User: How can a small protein cover a site where greasy side chains lie among charged groups and exposed backbone? My target is a nucleoside phosphorylase domain-containing protein from a Gammaproteobacteria bacterium.

Target sequence: MKRSDQNETPFLIGVLGGTVTTEDTNHTKTAGSSATPFGEPSAALQNLDMGLANVAFMARHGHPHAIAPHDINYRANLWALYEASVSAIIAIYAVGAIRNDLVIGDIVIPDQIIDYTWGREGSFNAKLGLNHFDFSEPFNAVVRQHLISSAKESGHSVHTTATYGCTQGPRLETSAEIERLRRDGCDLVGMTAMPEAALARELNIPFGGICLIVNAAAGRSDGPIRHQEISLAVARNSANLLDIVGRAARALGDILG

Starting minibinder: DEEVEEVDADVDVEGFSPFFLDVDFFFDDEDELSVEIYFKGNVYVTVVRYGDDVRAYLFRRDR

Predicted starting complex, target first:
Amino acid sequence: MKRSDQNETPFLIGVLGGTVTTEDTNHTKTAGSSATPFGEPSAALQNLDMGLANVAFMARHGHPHAIAPHDINYRANLWALYEASVSAIIAIYAVGAIRNDLVIGDIVIPDQIIDYTWGREGSFNAKLGLNHFDFSEPFNAVVRQHLISSAKESGHSVHTTATYGCTQGPRLETSAEIERLRRDGCDLVGMTAMPEAALARELNIPFGGICLIVNAAAGRSDGPIRHQEISLAVARNSANLLDIVGRAARALGDILG
Amino acid sequence: DEEVEEVDADVDVEGFSPFFLDVDFFFDDEDELSVEIYFKGNVYVTVVRYGDDVRAYLFRRDR
């Protein structure tokens, strides 16, 4: 038990997502502390009460949701979390399903990435003087393990492996593009996992992702659409996703330092 | 066991913590899906938009 000294405050966990909390005040501009050497982050960091833990939350698309995936200042966002001294990051993603066993509403904890993006500033090198780093496992094993165990402890079903195909956006992919991603080994398609995962690795911050399937990828839908059934599944699994994140943030905050 | 109830899509969520997923950038009009999640303690209100269909659900989580 590495943090069993009873009187210590839990370590701070960062969460990247596409939304804001009710603590976000409309009268508060991005403060000077939100400025970074790499420009302005998408939003000021917010304290998000997730029930079991309070986390440092970054709304990657800004508040209101206005910043397209290819326009996000990923370096500023990750730097802001670094400056807040977070000990790990959980990134929340909405994704399309490529793999046949994935349906809308499913929760997926990815373990690999293929990067199809271009033109995104993907390194702090000039600031940090960093060299090459190992990226064979782009998601941190400890963060992944706690996401998986938190899902199991709460009785929420998740898929525990997947390759996230990260595309440039903002348009959705053509069906031919999705077939290419499938042949390359992608299970999911989204637009925001890179360069977040790589930047977190440069900062030596453990990083894991958790995904909600929100659509079938282009050309992959093969059944009737029942909006009510899909809406209920998505609603249930969105709430389950937040419960998993809160539990994992609590558990990670107790052990990382 | 969780309890679930479909509620009016204009349900009052004052005092809840909002959370939105990144679905605003999916531009297929017939199949666009967006999700807003509001939570307070063990109560969740989730608003799902699927094209023109808007539905809201209230969940209570038991431990």

Advisor: It has to bury nonpolar surface while leaving polar groups with partners. The starting binder lays its sheet across the target helix around A235, rests F19 against target F57, I92 and L242, and pairs D22 with target R60. All structures and binding effects here are model predictions, so experiments might show something different.

User: What does F26Y+I37V do to the binder?

Advisor: Predicted stability is essentially unchanged. Loop residue 26 only grazes the target with either ring, and valine reaches target S238 and L242 as isoleucine does. The parent sequence, meaning the best design so far, stays the same.

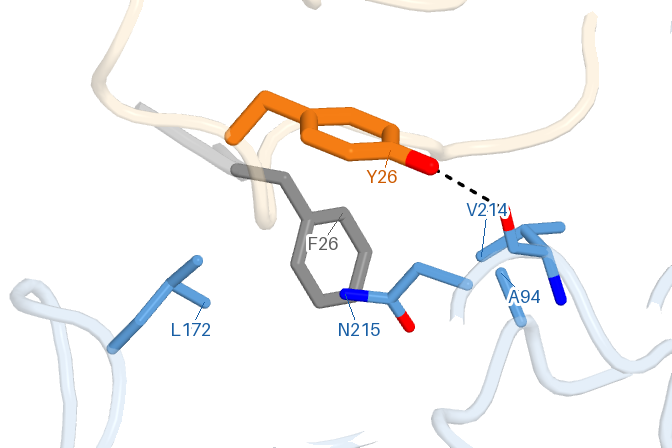
F26Y is shown with the old side chain gray, the new one orange, and target A94, L172, V214 and N215 blue. These views use one predicted model apiece and draw its polar contacts as dashes; the text follows the consensus of the predictions, so the two can differ.

User: And E2M+F20E?

Advisor: This pair is predicted to stabilize the complex and enters the parent sequence. In the first strand, M2 trades a salt bridge with target R236 for contact with A239 and N240. Binder E20 keeps the backbone hydrogen bond to target T19 without the ring's packing, while binder R61 gains a salt bridge to target D243. Neither replacement can take sole credit.

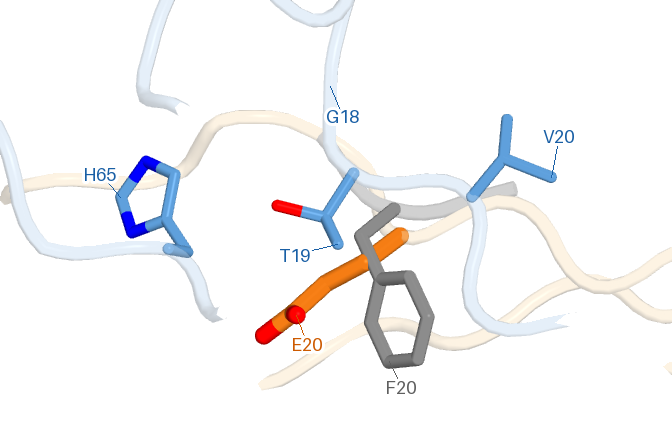
F20E appears beside target G18, T19, V20 and H65.

User: What about D22Y+I37H+F39W+R55S?

Advisor: Strong destabilization is predicted. The parent residues touch target R60, H61, L242 and Q228, among others, but this design cannot be placed reliably, so there are no new contacts to explain the loss.

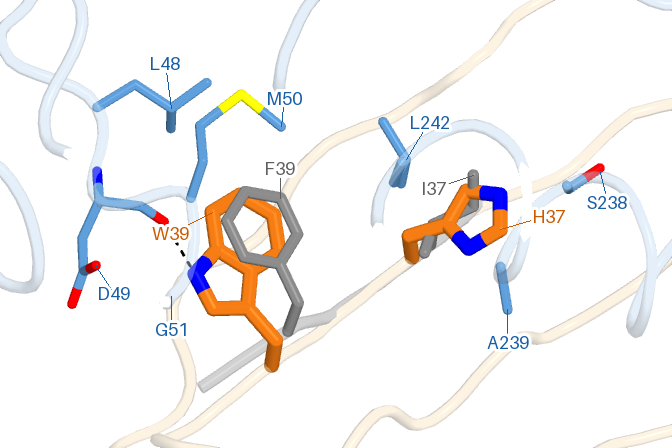
F39W and I37H are drawn with target L48, M50, S238 and L242.

User: How does T46V fare?

Advisor: It is predicted to stabilize the complex and is carried forward. Both side chains reach from the fourth strand to target A235. Valine swaps a hydroxyl for a methyl, which probably suits that nonpolar neighbor better.

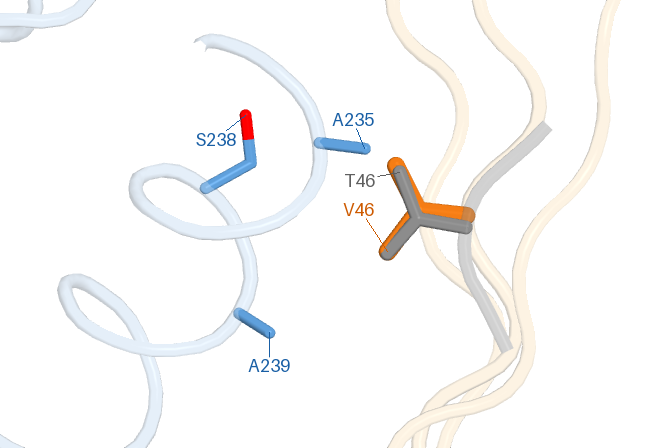
T46V faces target A235, S238 and A239.

User: And F59I?

Advisor: The prediction is about level, so the parent sequence stands. In the fifth strand, isoleucine retains target A235 and A239 and gives up R236, suggesting that the ring is dispensable.

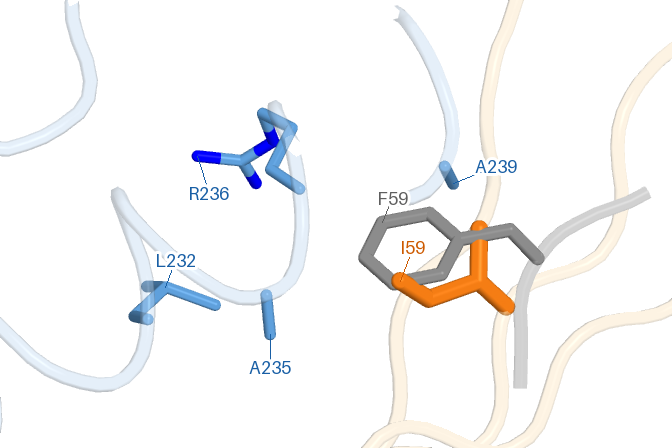
F59I is shown with target L232, A235, R236 and A239.

User: What happens with L21V+D22L?

Advisor: Together they are predicted to destabilize the complex. Loop residue 21 still meets target L212, but L22 loses aspartate's hydrogen bond to target H61 and only brushes A94. That loss is a plausible cause, though the replacements are not separated.

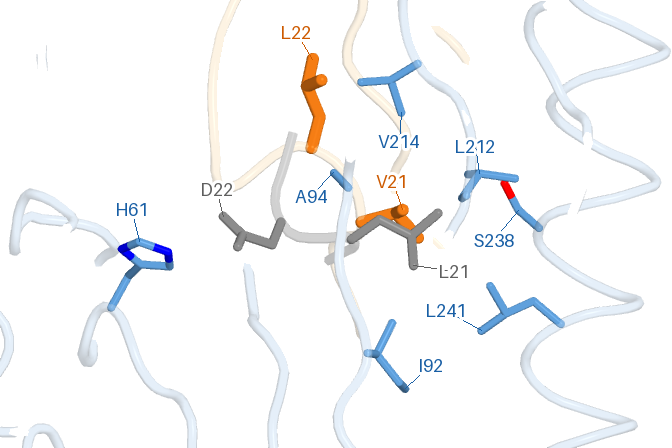
D22L and L21V appear with target H61, A94 and L212.

User: What about P18K+F59I?

Advisor: This design is predicted to stabilize the complex and becomes the parent sequence. Binder P18 leans on target V20, whereas K18 forms a backbone hydrogen bond with T21. Since F59I alone is neutral, the gain points to P18K, probably because lysine has the backbone NH that proline lacks.

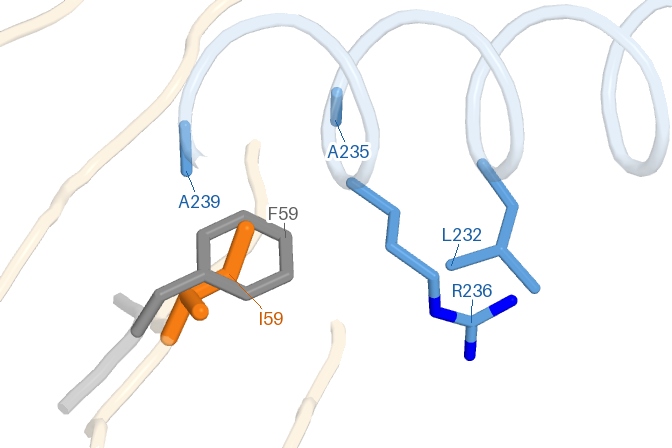
F59I sits alongside target L232, A235, R236 and A239.

User: And M2A+R55P?

Advisor: The complex is predicted to be destabilized. Alanine loses methionine's contacts with target R236 and N240, and proline only skims target S231, where arginine meets both Q228 and S231. Proline may also distort the fifth strand.

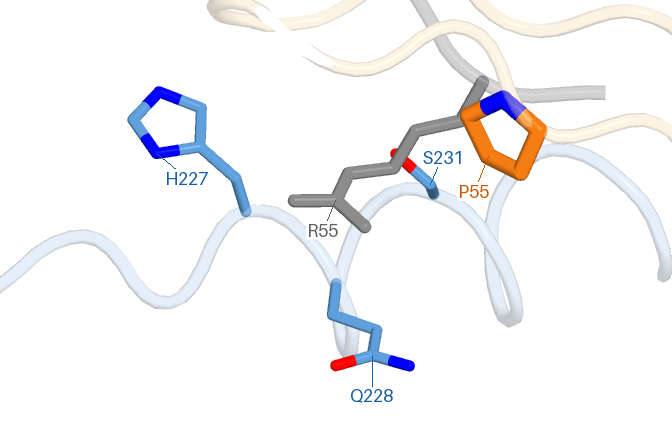
R55P is drawn near target H227, Q228 and S231.

User: How about E20H+F25L?

Advisor: Destabilization is the predicted result. H20 preserves the backbone bond to target T19, but L25 has no lasting contact, whereas phenylalanine lies along the target loop from H65 to P69. Losing the ring may matter, though H20 could contribute.

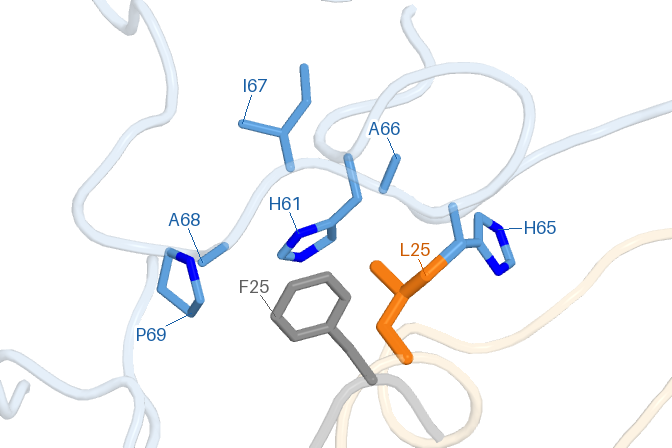
F25L appears with target H61 and the H65 to P69 loop.

User: What does L21I+F25W do?

Advisor: It is predicted to destabilize the complex. Tryptophan covers the same target loop as phenylalanine, while I21 keeps target L212 but loses A94. Binder D22 also loses its salt bridge to target R60, so the new shapes may unsettle the binder loop.

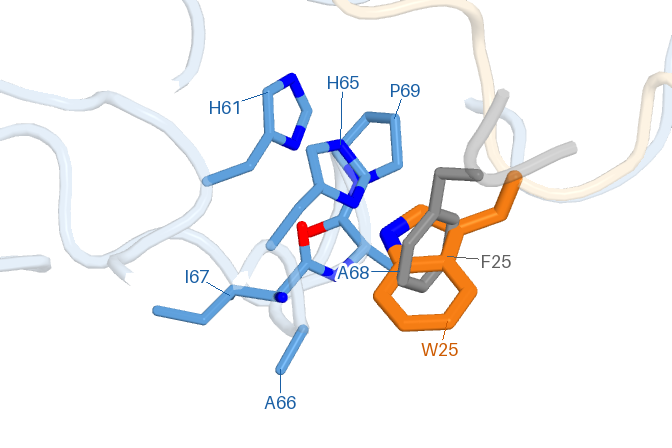
F25W is shown beside target H61 and residues H65 to P69.

User: And F19V+E20P?

Advisor: A large destabilization is predicted, and the binder shifts position. V19 retains target L242 but loses V20, F57 and I92. P20 meets target F57 and forfeits the backbone bond to T19. Both losses plausibly loosen the second strand's hold.

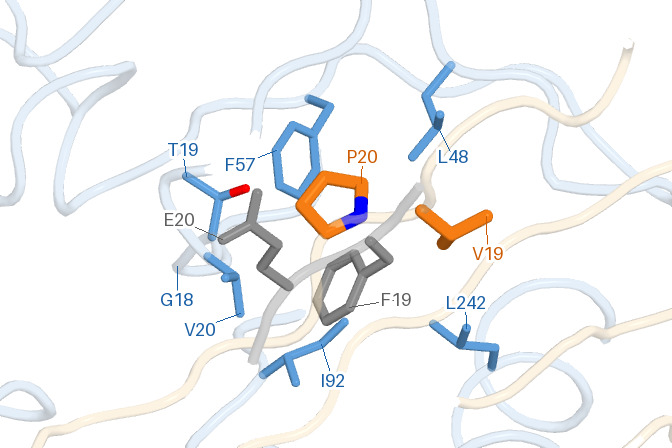
F19V and E20P appear among target T19, V20, F57, I92 and L242.

User: What about Y44W?

Advisor: This replacement is predicted to destabilize the complex. The larger fourth-strand ring adds target L242 to its contact with A239, but binder F39 loses L242. Tryptophan may be crowding out its neighbor.

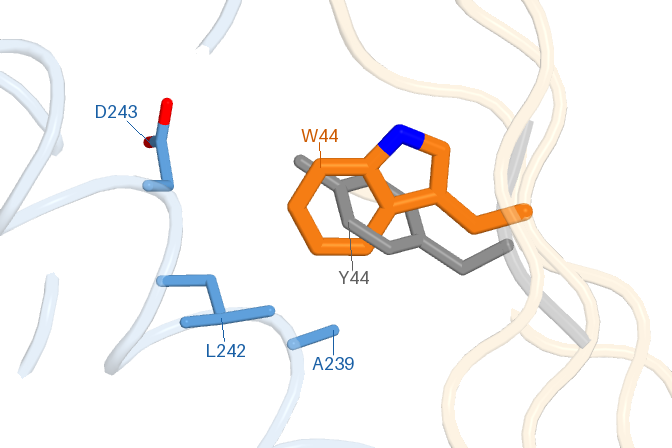
Y44W is drawn with target A239, L242 and D243.

User: How does R61I fare?

Advisor: Predicted stability hardly moves, and the parent sequence stays. Isoleucine gives up the fifth strand's salt bridge to target D243 but lies against A239 and D243, perhaps an even trade.

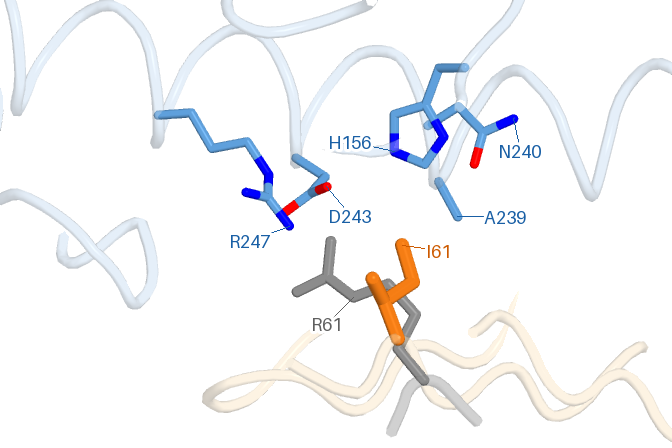
R61I is shown near target A239, N240, D243 and R247.

User: And Y50I?

Advisor: No clear change is predicted, so tyrosine remains. Isoleucine loses the hydrogen bond to the backbone of target V214 but still contacts H227 and I230, suggesting that packing is enough at this fourth-strand position.

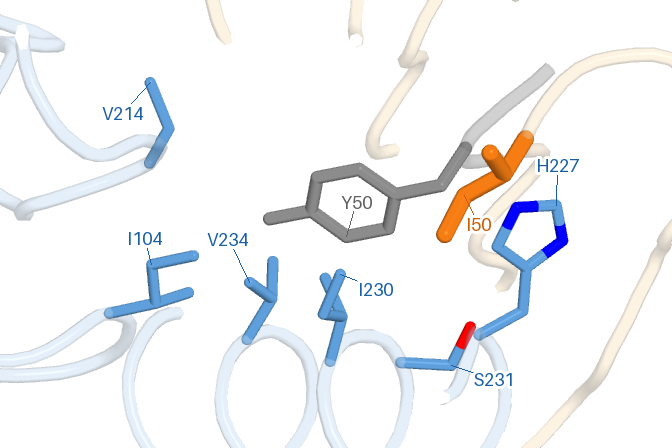
Y50I appears with target V214, H227, I230 and V234.

User: What happens with F39V+V48K?

Advisor: The pair is predicted to destabilize the complex severely. V39 loses target L48 and scarcely reaches L242. K48 keeps target S231 and V234 but loses A235, and brings a charge to a largely nonpolar helix face. Either change could be costly.

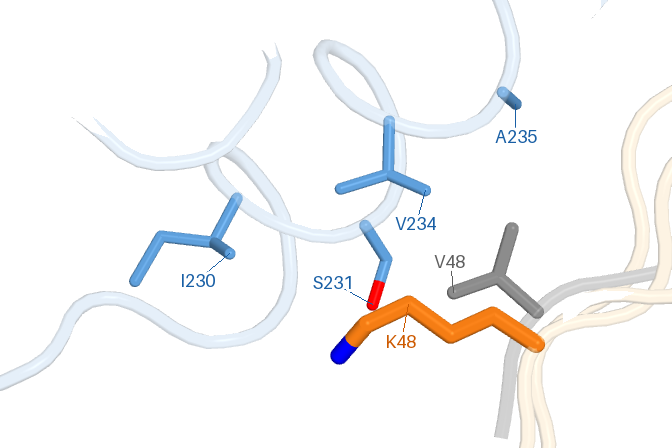
V48K faces target I230, S231, V234 and A235.

User: What about F16D?

Advisor: It is predicted to destabilize the complex greatly. Contacts explain little, since this loop phenylalanine only grazes target T21. Aspartate also approaches target E23 and D24, so charge repulsion is possible, as is an altered binder loop.

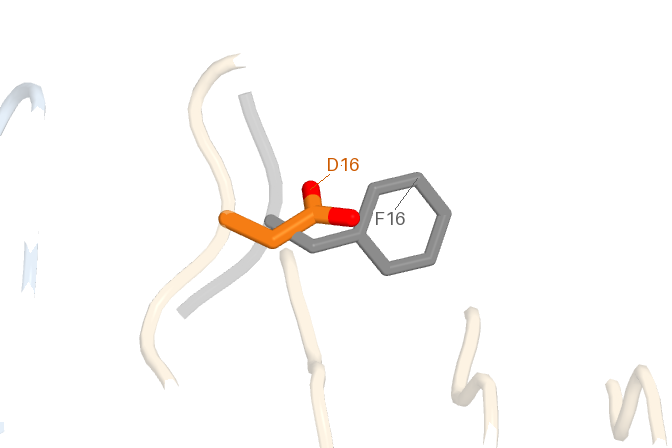
F16D is shown with no target residue close enough to draw.

User: And E14K+S17T+E36N+R61I?

Advisor: These are predicted to stabilize the complex, and all are kept. K14 newly brushes the acidic target E23, T17 sits more firmly against target T22, and residue 36 still has no lasting contact. I61 again trades its salt bridge for packing. Since R61I alone is neutral, the gain probably needs at least one of the others.

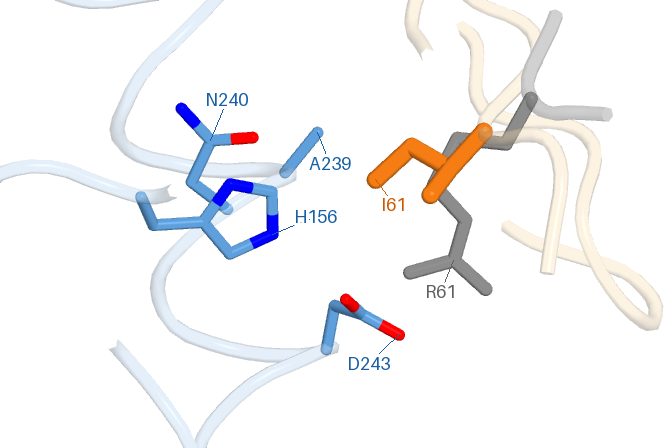
R61I is drawn beside target H156, A239, N240 and D243.

User: Which design is best overall?

Advisor: That one, which is predicted to form a far more stable complex than the starting binder. It carries E2M+E14K+S17T+P18K+F20E+E36N+T46V+F59I+R61I.

Final sequence: DMEVEEVDADVDVKGFTKFELDVDFFFDDEDELSVNIYFKGNVYVVVVRYGDDVRAYLIRIDR

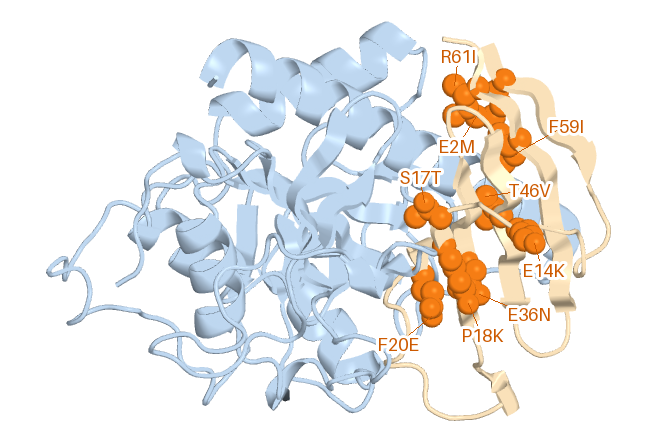
The whole final complex shows the target in pale blue, the binder in pale orange, and side chains that differ from the start as orange spheres.

User: What does this target want from a binder?

Advisor: The predictions favor a strand whose positions 18 and 20 bond to the backbone of target T21 and T19, with a large hydrophobic F19 between them against target F57, I92 and L242. In the following binder loop, they favor L21, F25 and an acidic D22 facing target R60 and H61.

Across the sheet, they favor compact nonpolar V46 and V48 around target A235, F39 at target L242, and tyrosine over tryptophan at 44. Isoleucine is tolerated at binder positions 50, 59 and 61.

They disfavor aspartate in place of binder F16. Proline in the contacting strands, smaller side chains at 19 and 39, and charge at 48 also look best avoided, although that evidence comes from combined replacements.